Client: How does a binder hold on to a surface that mixes greasy side chains with long, charged ones? My target is ATP synthase subunit delta from Bacteroidota, and I have a 70-residue minibinder.

Target sequence: MQSRAAIRYAKAVYEIAHDENSVNEVFNDMSLVKKLNGSSTDFKTLLSNSQINSRDKKNAILSLIDNHNLLTIKLLDLLIFNKRVSIVGDIATSFIQLYNKHNNIKEALVITASPINKELESEILSKINIPDAKAINLNNIVDPSIIGGFIIRYDGKEYNSSVKQNLNNLKKELTN

Starting binder: MKELKEIFKKLSIEELEEYIEMFMQEVAELENNDDDEDGDEDLIAAIIIALLLMMIYYYKVKKEAESSNQ

In silico complex, binder last:
């Protein structure tokens, strides 16, 4: 998905951030860049607009990143100089993947009928057993069509404890 | 990476500017030729690491010099 160039820059940025003990600060910067790149057509338009000079592009991007790290600033300088700032979103994605890999952070998708609360979060986490995971990030999607309960997807596996599934199972038992 | 930082400390500001410009051009040249060879991704990444470190160090030295002129 990411280009070779994006992976290359992400590796470089990650190694420097690790050496300077700033990986968490740079992760915050990259997370915001990724979020903006995925959710804002204005951000993508800014990156590709040849009518905006390099300094204005840098300032606009930095104004959207709160408490940015110097390494993030110098990455932007390099990308703007080489006319490659359009890949900064892909760089951010690759950096986050490296961060998660090095910290053994696993991602799990959780589908619920209503927004997740702390009690439901604890129940869901108790069902997830990922060996070697240091932490588990739950990404919640609200889908009322499951009626209730939850569906957990992680590492290509699925655990379905939804009311919809339980009703379908009961229907099968009653008709067979 | 400690060794690179020690080398940068021995360079004048003018020498740092020259190396930054040279490495900027080297990165651009290597990335333009990337399509022809299934190449040295680790080498190109290493050059980018050195370049970013030089840019960070250069900024810090310039900022310190500006503060000292107060």
């Amino acid at each position: 998905m990411q280009s070779r160039a994006a992976i290359r820059y992400a590796k470089a940025v990650y190694e420097i951030a690790h050496d300077e003990n700033s990986v968490n600060e740079v992760f915050n910067d990259m997370s915001l860049v990724k979020k903006l790149n995925g959710s804002s057509t204005d951000f993508k338009t800014l990156l590709s607009n040849s009518q905006i000079n390099s300094r204005d592009k840098k300032n606009a991007i930095l104004s959207l990143i709160d408490n940015h790290n110097l390494l993030t600033i110098k990455l932007l300088d390099l990308l703007i100089f080489n006319k490659r700032v359009s890949i900064v979103g892909d760089i951010a994605t690759s950096f986050i993947q490296l961060y998660n890999k090095h910290n053994n952070i696993k991602e799990a998708l959780v589908i619920t009928a209503s927004p997740i609360n702390k009690e439901l979060e604890s129940e869901i986490l108790s069902k997830i057993n990922i060996p070697d995971a240091k932490a588990i990030n739950l990404n919640n999607i609200v889908d009322p069509s499951i009626i209730g309960g939850f569906i957990i997807r992680y590492d290509g596996k699925e655990y379905n404890s939804s009311v919809k599934q339980n009703l379908n199972n009961l229907k099968k038992e009653l008709t067979n | 990476m400690k060794e690179l930082k020690e080398i940068f400390k021995k360079l004048s500001i003018e020498e740092l500017e020259e190396y930054i410009e040279m490495f900027m051009q080297e990165v651009a040249e290597l990335e333009n030729n990337d399509d022809d060879e299934d190449g040295d991704e680790d080498l190109i990444a290493a050059i980018i690491i050195a370049l970013l470190l030089m840019m960070i160090y250069y900024y810090k030295v310039k900022k310190e010099a500006e503060s000292s002129n107060q």

Consultant: It has to cover nonpolar target residues such as A12, I16, L71 and L78 while accommodating R4, R8, K74, R84 and several acids around them. The starting binder, our initial incumbent, lays its third helix along the nonpolar stretch and brings acidic side chains to the arginines. Every structure and outcome here comes from computation, with no affinity measured.

Client: What happens with K5R, I48W and M55W?

Consultant: That candidate is predicted to bind much worse. Binder I48 lies against target R8, Y9 and A12, whereas tryptophan reaches toward L78, F81 and N82, keeping only Y9. W55 loses target K74 and D77, and R5 trades D19 and E20 for E15. The binder shifts and its E31 leaves target R8 and Y9, perhaps because the added bulk doesn't fit.

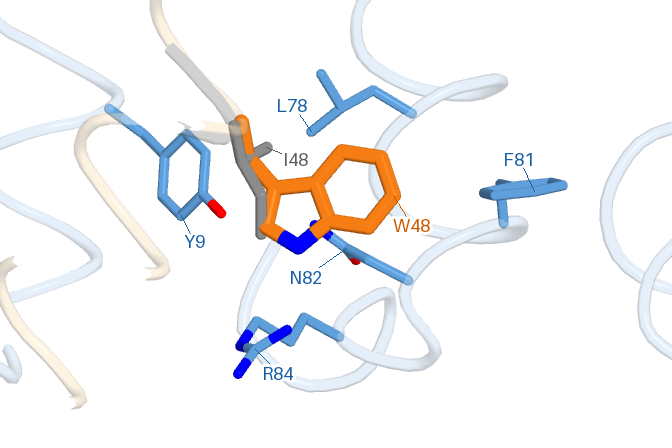
I48W near target Y9, L78, F81 and N82, with the old binder overlaid on the new pose: old side chain gray, new one orange, target residues blue. In every panel, a dashed line is a polar contact in that particular model; a bond that most other predictions lack is treated as absent in the text.

Client: And K5Y, L52V and M55D?

Consultant: These are expected to hurt badly. Binder L52 nestles among target I16, L71, K74 and L78, but the shorter valine makes no lasting contact. D55 pairs with target K74 yet sits near the like-charged E20, and Y5 forfeits the lysine's salt bridges. The binder moves, probably in part because it loses nonpolar support.

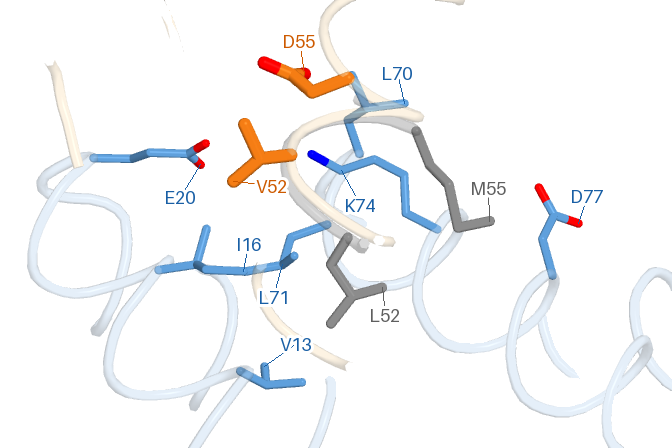
M55D and L52V beside target I16, E20, L71, K74 and D77.

Client: How about E31Q, Y59F and K60G?

Consultant: Predicted binding is worse. Binder E31 forms salt bridges with target R8 and R84. Neutral glutamine gives those up, although it keeps the hydrogen bond to Y9 and adds one involving backbone at R84. F59 retains the tyrosine's neighbors, while G60 no longer reaches target L70. The missing acid is a plausible cause, but it isn't isolated.

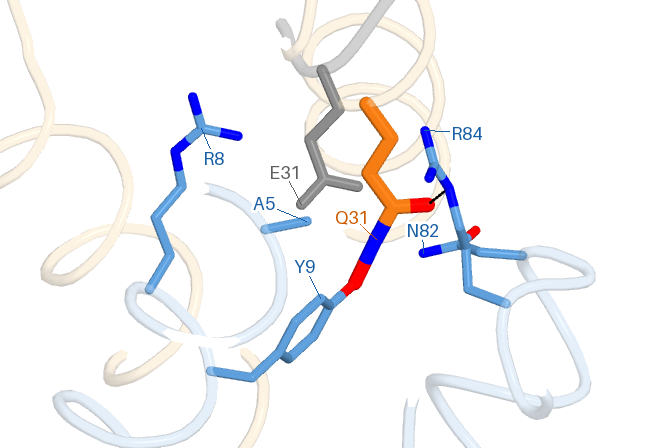
E31Q among target R8, Y9, N82 and R84.

Client: What do E41D, I44L and L52Y do?

Consultant: Together they are expected to hurt. D41 still pairs with target R4 and R8, and L44 still touches R8. Y52 leaves target L78, reaches A12, V13 and L75, and hydrogen-bonds to the L71 backbone. However, binder I48 loses target A12 and binder I49 loses target I16, suggesting that the ring displaces its neighbors.

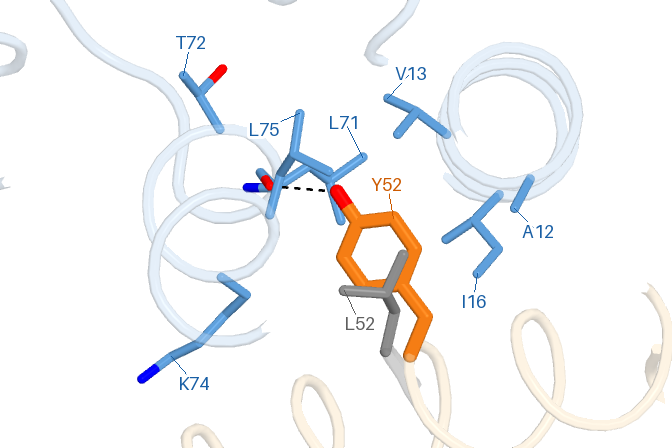
L52Y amid target A12, V13, I16, L71, K74 and L75.

Client: Suppose the substitutions are E26I, G39F and A45L.

Consultant: This candidate is predicted to bind better and becomes the incumbent, with all three carried forward. Binder A45 only grazes target R8 and A12, while leucine rests against both and K11. F39, in a loop, adds contact with target R8 where glycine has none. Position 26 stays off the interface. Arginine and lysine have nonpolar stems, and covering them probably helps, though the credit can't be divided.

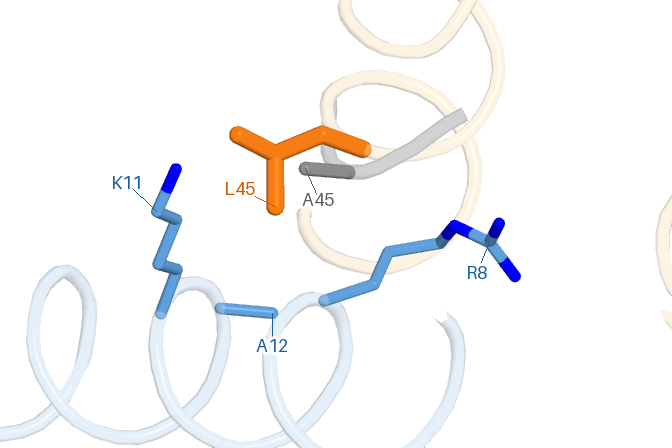
A45L next to target R8, K11 and A12.

Client: On that design, what about M1F, I49N and L53I?

Consultant: Binding is predicted to be worse. Binder I49 spans target A12, E15 and I16; asparagine gains a hydrogen bond to E15 but lets go of I16. F1 also loses target I16, while I53 keeps it. A hydrogen bond near water may be poor compensation for uncovering a greasy side chain.

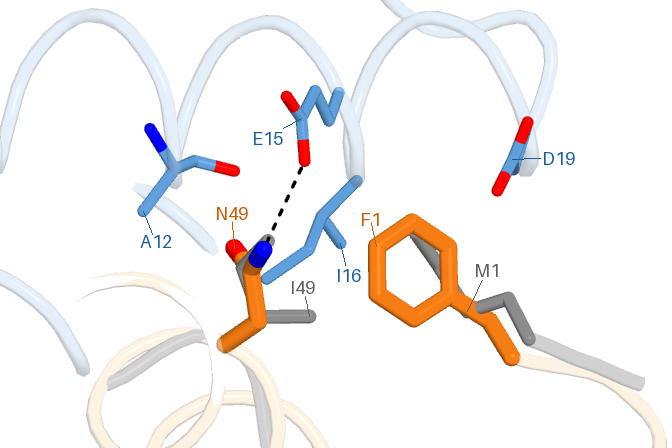
I49N and M1F near target A12, E15, I16 and D19.

Client: And if we make A28S, I44E and L45A?

Consultant: The combination is expected to hurt. Back at alanine, position 45 merely brushes target R8, K11 and A12. E44 gains a salt bridge to target R8, but binder E31 and E41 lose theirs, so the extra acid seems to compete for the same partner. S28, like alanine, hardly meets target N82.

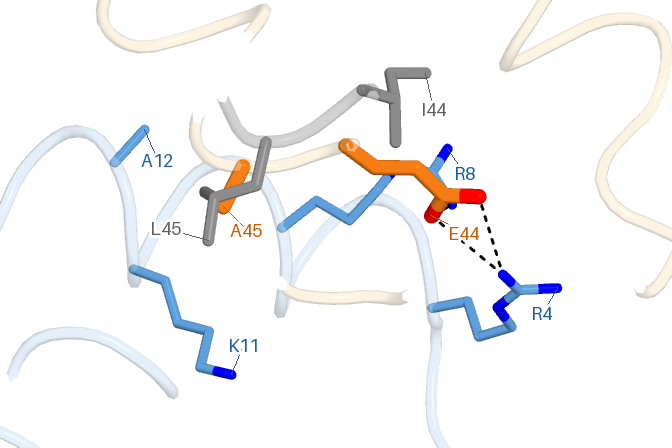
L45A and I44E with target R4, R8, K11 and A12.

Client: How does a candidate with M1I, E31K and L45V fare?

Consultant: It is predicted to bind far worse. I1 and V45 keep their predecessors' neighbors. K31 hydrogen-bonds to the backbone of target N82 and K83, but loses the salt bridges to R8 and R84 and the bond to Y9. Binder D34 picks up target R84 without rescuing the design. Placing a positive charge near these arginines is the likeliest problem.

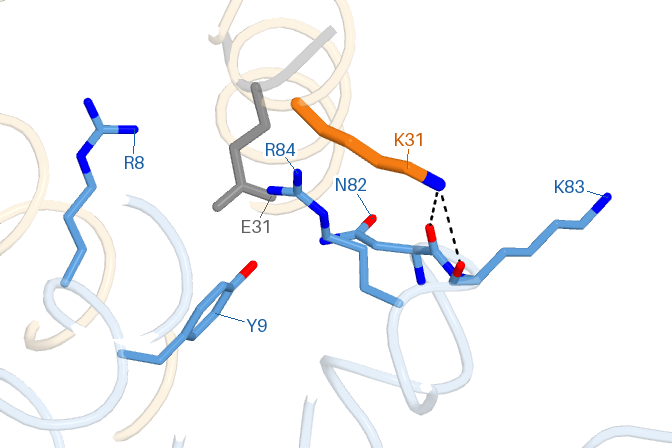
E31K near target R8, Y9, N82, K83 and R84.

Client: What comes of V27L, I48K and M55Q?

Consultant: They are expected to hurt severely. The complex can't be modelled reliably, so there are no new contacts to trust. In the incumbent, V27 skims target Y9 and N82, I48 covers R8, Y9 and A12, and M55 reaches L78. A lysine at 48 would bring charge into a nonpolar spot beside target R8, a possible explanation.

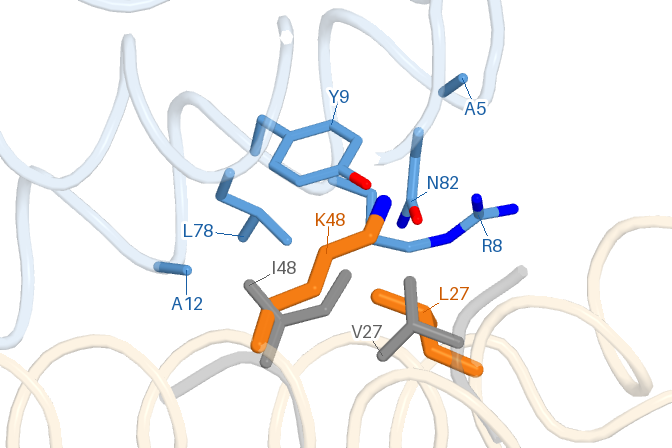
I48K and V27L overlaid on the earlier design's pose, near target R8, Y9, A12 and N82.

Client: What about M24K, Q25K and Y59H?

Consultant: Predicted binding is about the same, so the incumbent stays. K24 keeps the methionine's contact with target F81 but drops L78, and position 25 remains away from the target. H59 lies against target L70 and K74, as tyrosine does. Binder M55 loses target D77, at no evident net cost.

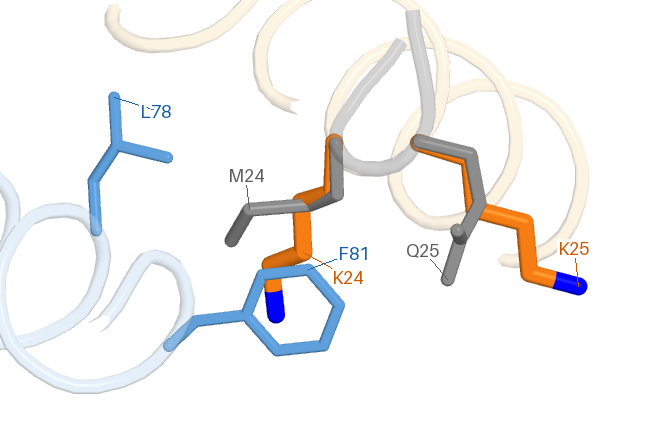
M24K and Q25K with target L78 and F81.

Client: Now consider I48M, M55K and Y59L.

Consultant: This set is predicted to bind worse. M48 and L59 keep the old neighbors, but K55 loses target D77 and L78, retaining only the like-charged K74. Binder K60 trades target L70 for a salt bridge with E20, and binder M1 and I56 shed contacts too. Thinner nonpolar coverage may outweigh the polar gains.

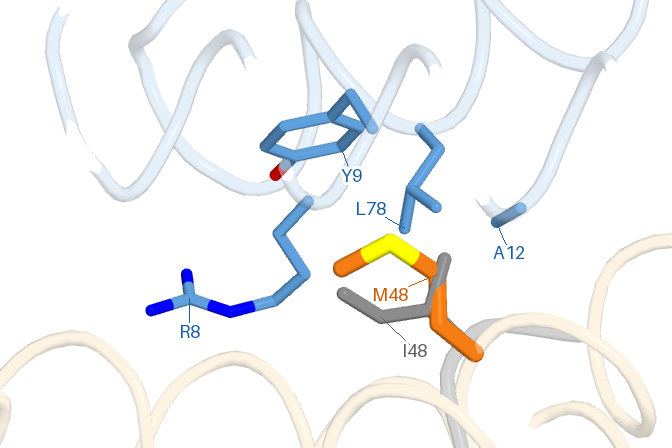
I48M beside target R8, Y9, A12 and L78.

Client: What is the effect of V27I, E41Y and I56W?

Consultant: Much worse binding is predicted. Y41 leans on target R8 and K11 but cannot replace the glutamate's salt bridges to R4 and R8. Binder I56 fits against target L70, L71 and K74; tryptophan keeps only L70 and turns toward I16 and E20. I27 remains marginal, and binder E31 and I48 lose target R8. Lost charge pairing and excess bulk could both contribute.

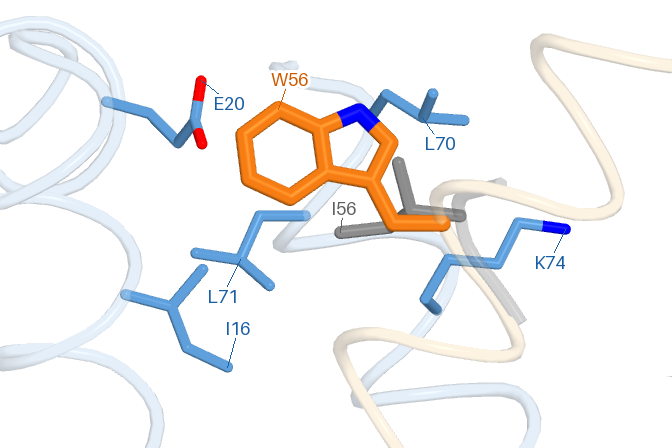
I56W among target I16, E20, L70, L71 and K74.

Client: And M24K and Y59H together with M54L?

Consultant: They are expected to make no real difference, and none is kept. Again K24 holds target F81 without L78, and H59 stays by L70 and K74. Neither side chain at 54 engages the target. Position 24 appears to tolerate lysine, unless opposing effects cancel.

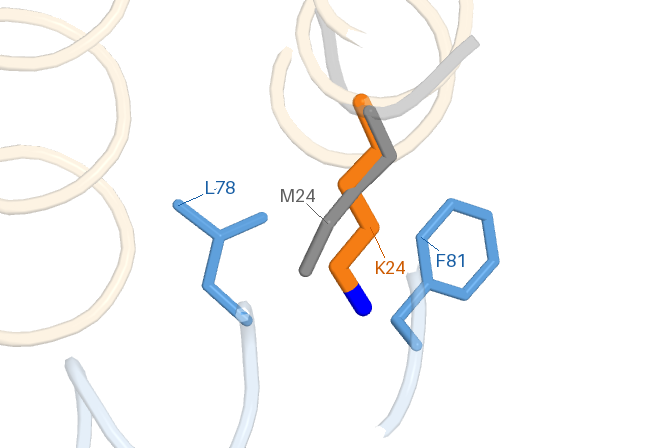
M24K alongside target L78 and F81.

Client: What happens with K5Q, M24S and I48A?

Consultant: The candidate is predicted to bind much worse. A48 leaves target R8 and Y9 and scarcely reaches A12. Q5 loses the lysine's salt bridges, and binder E41 loses target R4. S24 drops target L78, but so does the tolerated K24, which points suspicion more toward a gap at 48 or the lost charge pairs.

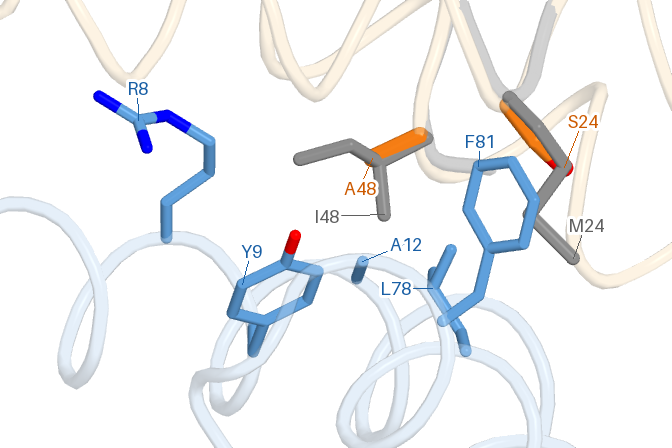
M24S and I48A near target R8, Y9, A12, L78 and F81.

Client: How about D34E, A46Q and Y59H?

Consultant: These are expected to help, and the candidate becomes the incumbent. In the previous incumbent, D34 only grazes target R4. The longer glutamate forms a salt bridge with R8 and a hydrogen bond involving backbone at R4. Position 46 stays clear of the target, and H59 keeps L70 and K74. Since Y59H also appears in the neutral candidates, D34E is the likeliest contributor, though it is never tested alone.

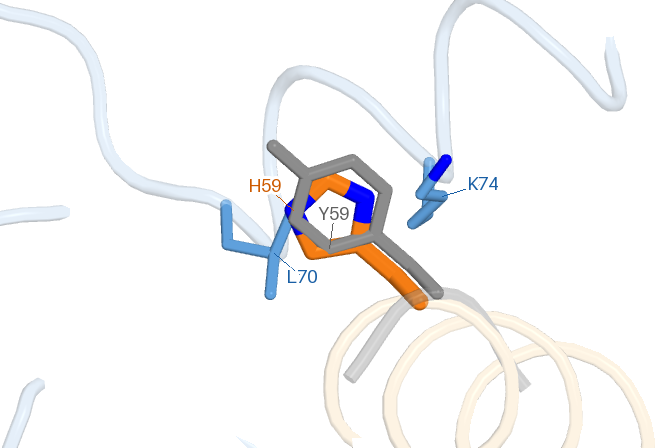
Y59H against target L70 and K74.

Client: Which design comes out best overall?

Consultant: That one, carrying E26I, D34E, G39F, A45L, A46Q and Y59H. It is predicted to bind far better than the start, with a confidently modelled interface.

Final binder: MKELKEIFKKLSIEELEEYIEMFMQIVAELENNEDDEDFDEDLILQIIIALLLMMIYYHKVKKEAESSNQ

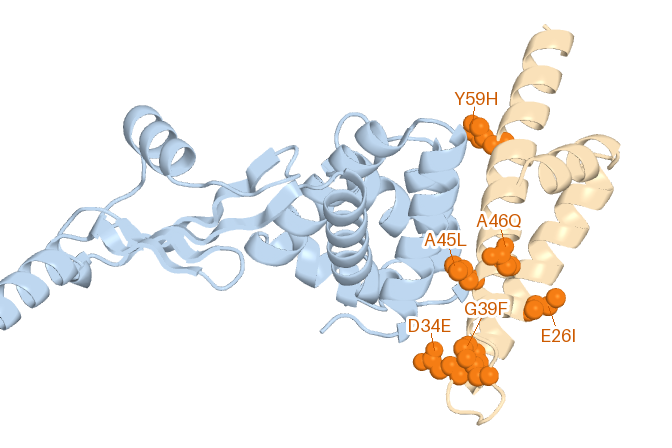
The whole final complex, with the target pale blue, the binder pale orange and side chains that differ from the start as orange spheres.

Client: So what does this target want from a binder?

Consultant: The predictions favor medium-sized nonpolar side chains along the third helix. Binder L45, I48 and I49 cover the area around target A12, while L52, M55 and I56 meet the patch formed by I16, L71, K74 and L78. They also favor glutamates at binder 31, 34 and 41 to pair with target R4, R8 and R84, with F39 and I44 lying along R8. At the other end, binder M1 covers target I16 and K5 pairs with D19. Binder 24 and 59 look more forgiving.

Substitutions always come in groups here, so these preferences are inferences. The predictions argue against large aromatic rings at binder 48, 52, 55 and 56, against shrinking 45, 48 or 52, and against polar or charged residues at 48, 49 and 55. They also disfavor removing the acids at 31 and 41, or adding one at 44 that competes for target R8.